A minibinder and its variants against a FeoA-like protein from Bacillota

The binder covers a surface made of a helix and the neighboring loops and strands of its target, a ferrous iron transporter FeoA-like domain-containing protein from Bacillota. The patch is largely nonpolar and is flanked by arginines. All structures and binding outcomes here come from computational prediction, and none is measured experimentally.

Target sequence: MTEQSVTELKTGEKAKVVAIHGHSAASMRKFIVFGLLPGREIEVLQTFPVYVLKIDNTQLALDYEAAFGITVARWQSTQKNKTGL

Starting 67-residue binder: SNKEKKKRILRQLIEIAKENGLDGMARFAEQVLSFVEQEPEDEPVPSLEDIAKWASDVLKLVKKQQQ

Here is the predicted structure of the unmutated complex.
Amino acid sequence: MTEQSVTELKTGEKAKVVAIHGHSAASMRKFIVFGLLPGREIEVLQTFPVYVLKIDNTQLALDYEAAFGITVARWQSTQKNKTGL
Amino acid sequence: SNKEKKKRILRQLIEIAKENGLDGMARFAEQVLSFVEQEPEDEPVPSLEDIAKWASDVLKLVKKQQQ
């Protein structure tokens, strides 16, 4: 299982959302409207000065704290890391 | 009604997520179900279509893991 914060991705990388933590109900409604949901594929378009995520044909700008609360898994390279390291 | 359809889809999502060890997804879906239950009958956000697409994507994810 190779889950990581979306903030660990580089520009151009894609991943699937697995969890969203630490957000208010108002923020979660906004995420649903923009399609930022567990199970969805996203692409990181920008990491500075704010994160910009592409979800289907929609883009959502997030500050670091909001992006940090989004846990993702890589789309094809969910290989385990080396054991014991 | 759309509210009832939203709730039905969310309950199915929660069951599927729990069965497949997707605890983060189940927790998020439970929170979404909670505020959908408290919404007016004609609340447009989130739409039924938003929730249905989410459910479709989750089913694809689960089926891939079962192959």

In the starting design, the binder's second and third helices lie over target Ile20, Met28, Ile32, Leu37 and Pro38, while binder Glu39 and Asp57 form salt bridges with target Arg29 and Arg40, respectively. Every mutation is in the binder. Each variant is compared with the parent sequence, meaning the best design up to that point.

The first variant, Met25→Leu + Trp54→Gly, replaces a methionine resting on target Pro38 and a tryptophan that covers target Leu37 and Pro38 and hydrogen bonds to the proline's backbone. Predicted affinity is much lower, and the binder cannot be placed reliably. Losing the indole ring and putting a flexible glycine in a helix are plausible causes, though the two mutations are not separated.

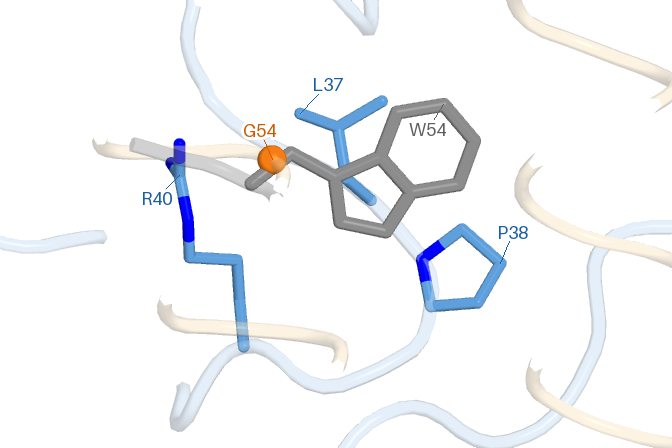
Trp54→Gly is overlaid on the parent's pose near target Leu37, Pro38 and Arg40, with the old side chain gray, the new residue orange and target residues blue. Throughout, dashed lines are the polar contacts of just the one model drawn; a bond that most other predictions lack is treated as absent in the text.

Gly24→Val alters a second-helix residue that only grazes target Val18 and Ala19. Predicted binding is sharply reduced. No dependable pose emerges, perhaps because a branched side chain has no room where the helix passes this target strand.

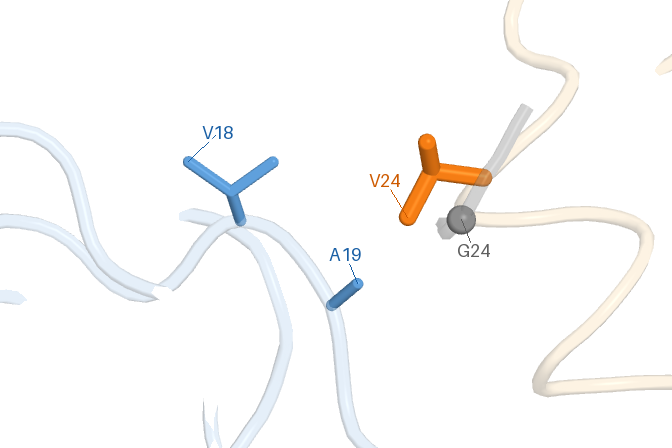
Gly24→Val is shown beside target Val18 and Ala19.

In Gln31→Phe + Asp50→Tyr, the original glutamine lies against target Met28 and the aspartate brushes target Ile32 and Val33. The variant has far lower predicted affinity and no well-defined position on the target. Either new ring could crowd the interface.

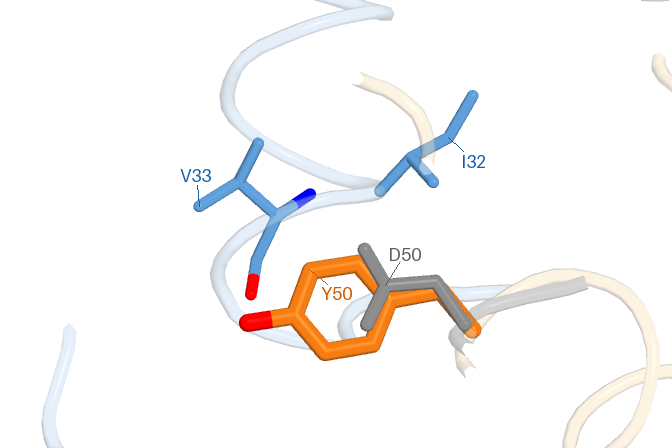
Asp50→Tyr is overlaid on the parent's pose near target Ile32 and Val33.

Phe28→Asp + Trp54→Val changes two aromatic residues: the phenylalanine sits among target Ile20, Met28, Ile32, Leu37 and Pro38, and the tryptophan shares the last two. Predicted binding is greatly reduced, and the arrangement of the complex becomes uncertain. Burying a carboxylate among nonpolar groups is probably costly, and the smaller valine may add to the loss.

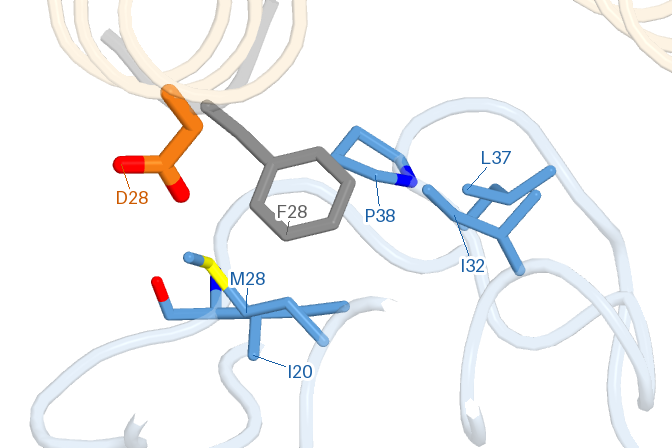
Phe28→Asp is overlaid on the parent's pose among target Ile20, Met28, Ile32, Leu37 and Pro38.

Pro46→Tyr replaces a loop residue in contact with target Ile32. Predicted binding is essentially unchanged, and the mutation is not retained. In a shifted pose, the tyrosine meets target Ala25, Arg29 and Ile32 and hydrogen bonds to the Ala25 backbone. The salt bridges from binder Glu39 and Asp57 disappear, which may offset the added contacts.

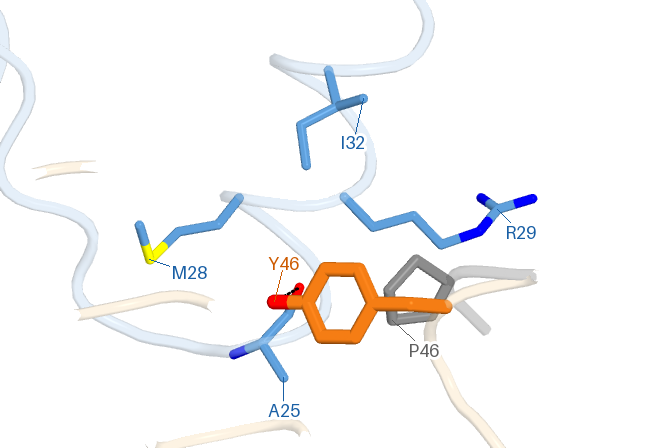
Pro46→Tyr is shown with target Ala25, Met28, Arg29 and Ile32, with the parent laid onto the new pose.

Val58→Asn affects a third-helix residue with no consistent target contact. Predicted affinity is much lower, with no reliable placement of the binder. Interface contacts do not explain this, although a polar residue with low helix propensity might unsettle the binder's own fold.

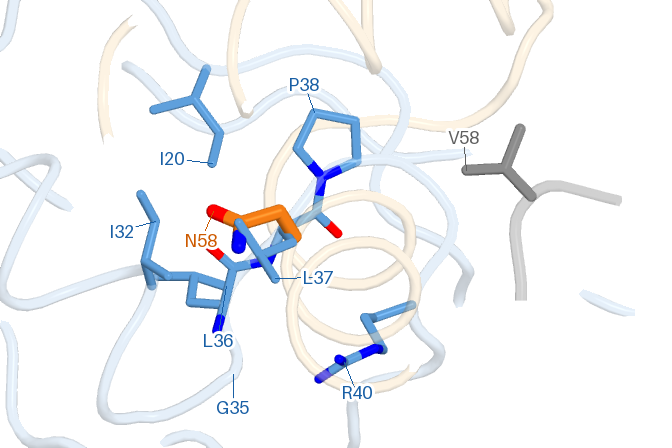
Val58→Asn is overlaid on the parent's pose, with target residues including Ile32, Leu37 and Pro38.

Phe35→Leu exchanges a second-helix ring that leans on target Met28 for a smaller aliphatic group. Predicted binding is greatly improved, and this variant becomes the parent sequence. The leucine reaches target Ala25 and Arg29 as well as Met28. Binder Glu43 gains a salt bridge to target Arg29, and binder Gln31 leaves target Met28 to hydrogen bond with target His23. In this setting, leucine appears to fit the target helix more closely.

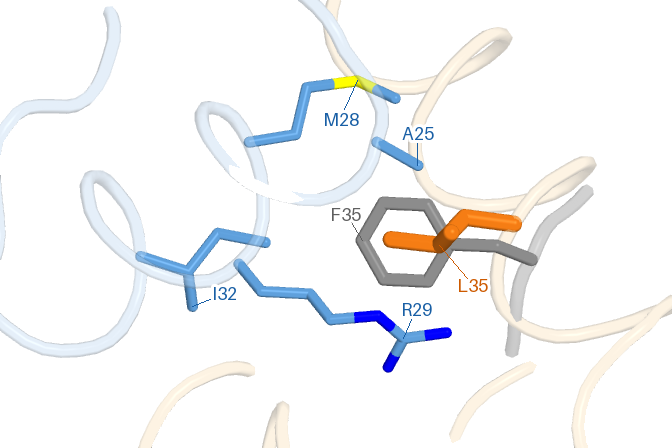
Phe35→Leu is shown against target Ala25, Met28, Arg29 and Ile32.

Pro46→Phe + Asp57→Tyr replaces the loop proline on target Ile32 and the aspartate paired with target Arg40. Predicted affinity is higher, so both mutations join Leu35 in the parent sequence. The pose shifts, with the phenylalanine spanning target Ala25, Met28, Arg29 and Ile32 and the tyrosine resting on target Leu37. Binder Gln31 trades its bond to target His23 for one to the target Ile20 backbone. Broader nonpolar coverage may outweigh the lost salt bridges of binder Glu39 and Asp57, but neither mutation can be credited alone.

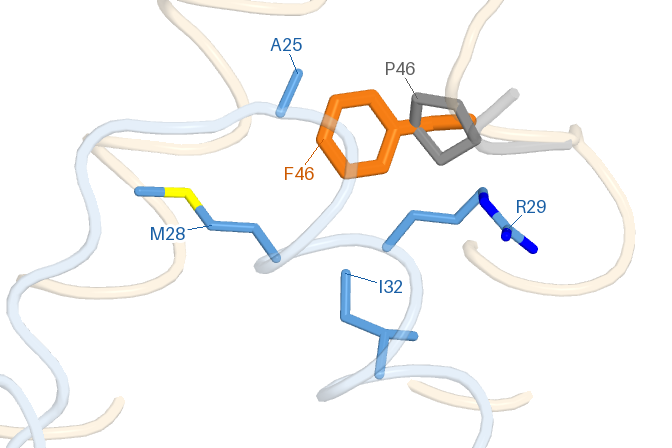
Pro46→Phe is shown with target Ala25, Met28, Arg29 and Ile32, with the parent laid onto the new pose.

In Leu35→Val + Ile51→Glu, the outgoing leucine contacts target Ala25 and Met28, while the third-helix isoleucine only skims target Ile32. Predicted binding is severely reduced, and no clear pose is found. Valine may be too short to reach the target helix, or glutamate may put charge in a nonpolar part of the binder.

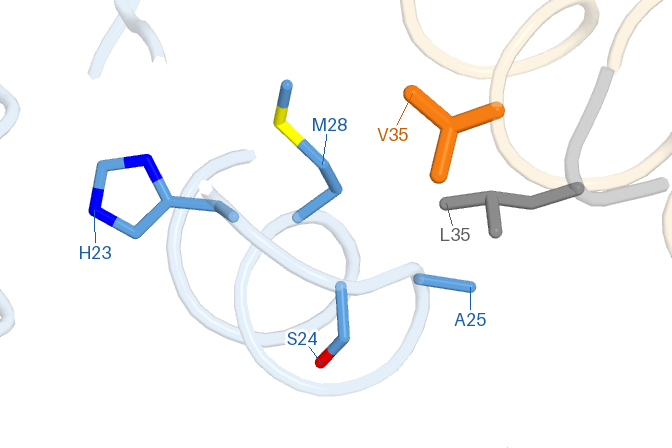
Leu35→Val is shown near target His23, Ser24, Ala25 and Met28.

Asp50→Ala + Tyr57→Phe trims two third-helix side chains that touch target Val33 and Leu37, respectively. Predicted binding is strongly reduced. The alanine makes only glancing contact with target Ile32 and Val33, while the phenylalanine lies on target Leu37 and Arg40. Looser packing at binder position 50 or the loss of either polar group could be responsible.

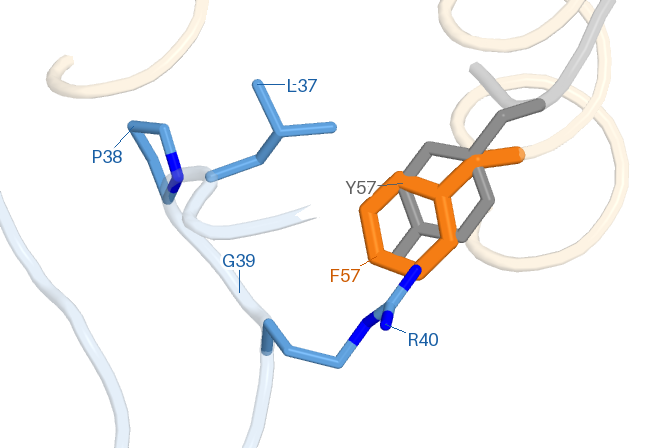
Tyr57→Phe is shown beside target Leu37, Pro38, Gly39 and Arg40.

Phe28→Arg + Tyr57→Glu substitutes the ring in the middle of the target's nonpolar patch and the ring on target Leu37. The result is far lower predicted affinity, without a trustworthy pose. As with aspartate earlier, a charge at binder position 28 probably suits the patch poorly, although both variants carry a second mutation.

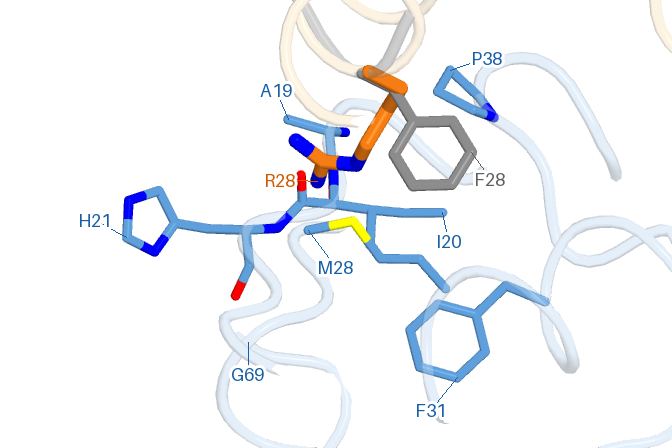
Phe28→Arg is overlaid on the parent's pose, with target residues including Ile20, Met28, Phe31 and Pro38.

Asp50→Trp changes a third-helix residue that lies against target Val33. Predicted affinity is much lower. The binder has no settled position, suggesting that the bulky indole is hard to accommodate beside the target helix.

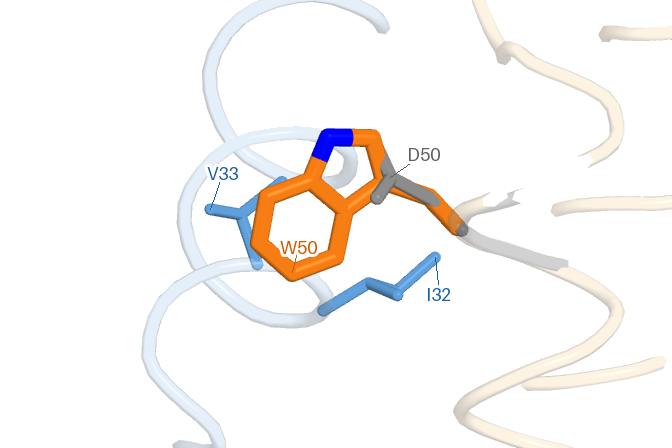
Asp50→Trp is overlaid on the parent's pose near target Ile32 and Val33.

Phe46→Ile replaces the loop ring spanning target Ala25, Met28, Arg29 and Ile32. Predicted binding is greatly reduced. Isoleucine keeps only the Arg29 and Ile32 contacts, and binder Val45 comes away from target Arg29. This parent sequence seems to depend on the ring's reach along the target helix.

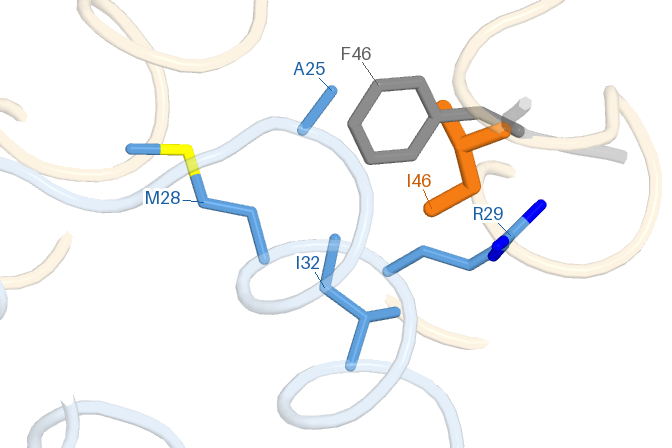
Phe46→Ile is shown against target Ala25, Met28, Arg29 and Ile32.

Tyr57→Pro changes the third-helix residue resting on target Leu37. Predicted affinity is lower. Proline still touches that leucine, and binder Val45 gains a backbone hydrogen bond to target Arg29, so the cost may come from strain in the helix or from the smaller side chain.

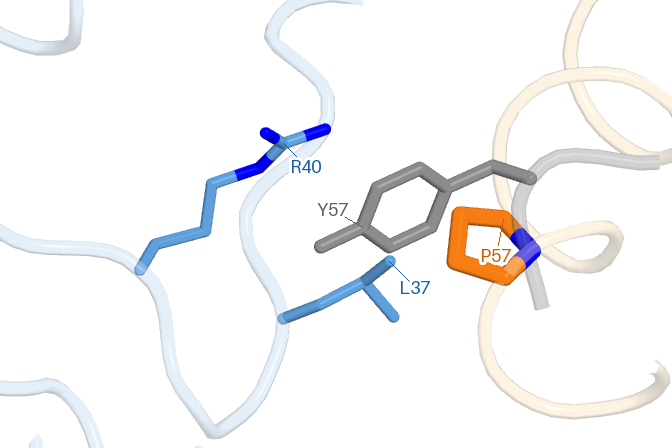
Tyr57→Pro is shown near target Leu37 and Arg40.

In Met25→Leu + Leu35→Met, the original methionine lightly contacts target Leu37 and Pro38, and the original leucine sits on target Ala25 and Met28. The pair gives much lower predicted affinity. The new leucine rests on target Pro38 and the new methionine keeps both of its predecessor's partners, so the contacts offer no clear explanation.

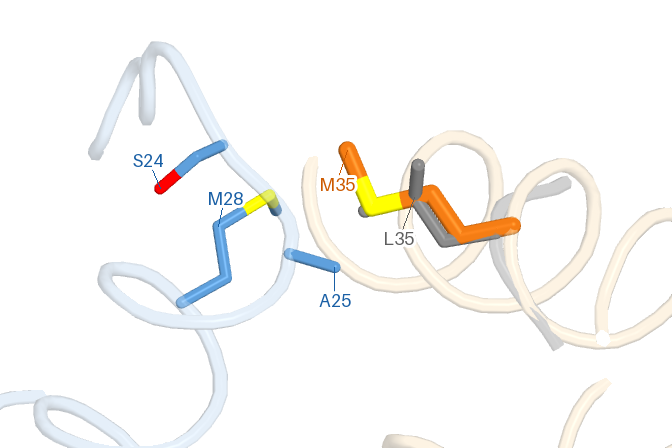
Leu35→Met is shown beside target Ser24, Ala25 and Met28.

Leu35→Phe + Trp54→Leu replaces the leucine on target Ala25 and Met28 and the tryptophan that now covers target Ile32 and Leu37. Predicted affinity is much higher, making this the new parent sequence. The phenylalanine lies on target Ser24 and Ala25, and the leucine keeps the tryptophan's partners. Binder Asp50 gains a salt bridge with target Arg29, and binder Lys53 reaches target Ile32. A smaller residue at position 54 may let the third helix settle differently, though its effect is not isolated. Since leucine outperforms phenylalanine at position 35 in the starting design, the preference there may depend on its surroundings.

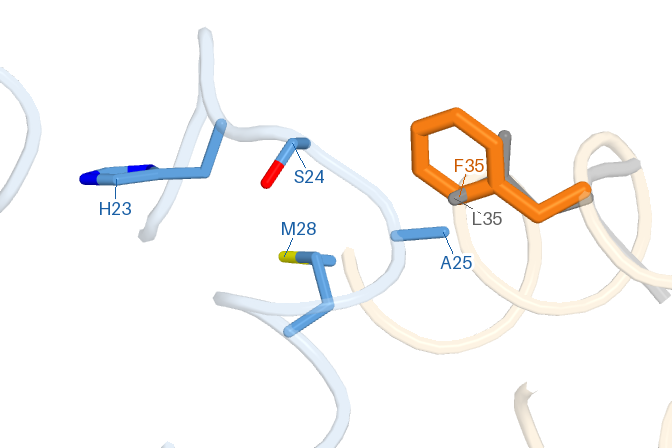
Leu35→Phe is shown near target His23, Ser24, Ala25 and Met28.

Asp50→Trp + Tyr57→Ile replaces the aspartate paired with target Arg29 and a tyrosine that now contacts target Leu37 and Arg40 and hydrogen bonds to the backbone of target Pro38 and Arg40. Predicted binding is sharply reduced. The tryptophan lies on target Arg29 and Val33, and the isoleucine reaches only target Leu37. The new nonpolar contacts probably cannot make up for the lost salt bridge and hydrogen bonds.

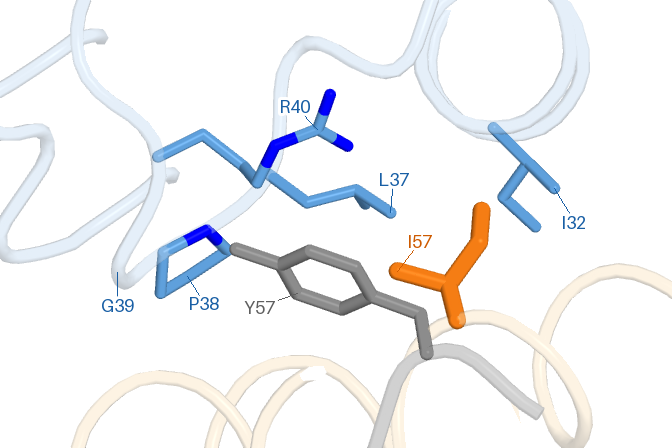
Tyr57→Ile is shown with target Ile32, Leu37, Pro38, Gly39 and Arg40.

Met25→Leu + Phe46→Val alters the methionine on target Pro38 and the loop ring along the target helix. Predicted binding stays about the same, and the parent sequence is kept. Leucine preserves the proline contact, while valine only grazes target Ala25 and Arg29. New contacts may compensate: binder Phe28 meets target Phe31, binder Val32 meets target Met28, and binder Gln31 hydrogen bonds to the target Gly22 backbone. The need for a ring at position 46 thus appears to depend on context.

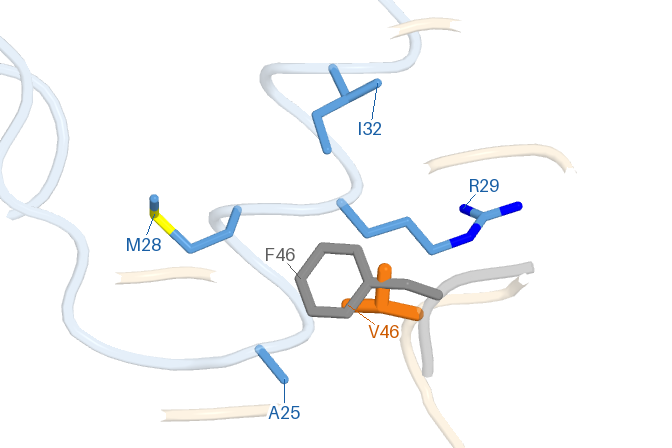
Phe46→Val is shown with target Ala25, Met28, Arg29 and Ile32.

Lys53→Phe replaces a third-helix lysine lying across target Ile32 and Val33. There is little change in predicted binding, and the mutation is not adopted. The ring touches target Ile32, but binder Leu54 loses that contact and binder Tyr57 no longer rests on target Arg40, suggesting that packing is redistributed without net gain.

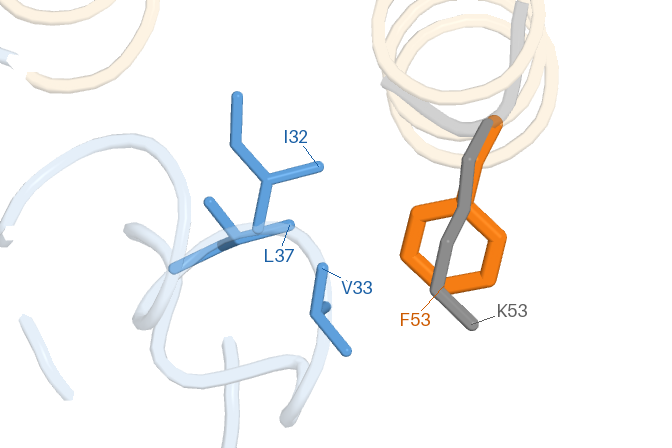
Lys53→Phe is shown beside target Ile32, Val33 and Leu37.

The best design overall differs from the start by Pro46→Phe + Trp54→Leu + Asp57→Tyr, with position 35 back at phenylalanine. Its predicted affinity is much higher than that of the starting design, and its interface is modelled with confidence.

Final binder sequence: SNKEKKKRILRQLIEIAKENGLDGMARFAEQVLSFVEQEPEDEPVFSLEDIAKLASYVLKLVKKQQQ

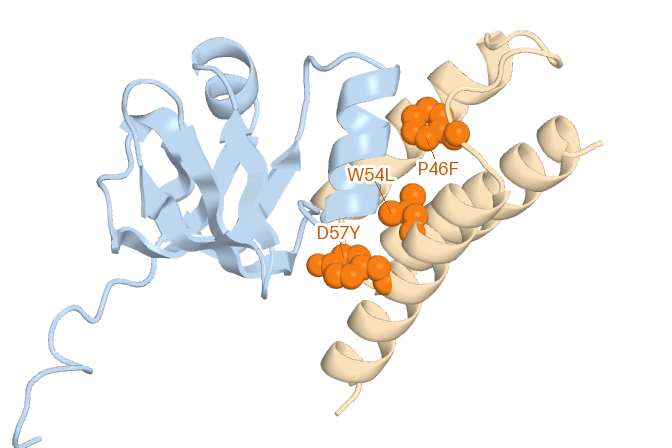
The final complex is shown with the target pale blue, the binder pale orange and the side chains that differ from the start as orange spheres.

The predictions favor a binder that covers the target's nonpolar center with Phe28, supported by Met25 on target Pro38 and a hydrophobic residue such as Leu54 on target Ile32 and Leu37. Along the target helix they favor leucine or phenylalanine at binder position 35 and phenylalanine at 46, with both preferences depending on the other residues present. Polar contacts complete the rim: binder Asp50 pairs with target Arg29, binder Gln31 bonds to the target Ile20 backbone, and binder Tyr57 combines ring packing with hydrogen bonds to the backbone of target Pro38 and Arg40. Within the binder, the predictions favor keeping Gly24 and Val58 and avoiding tryptophan at 50 and proline at 57. On the less direct evidence of paired mutations, they also disfavor charge at 28 or 51 and side chains as small as glycine or valine at 54.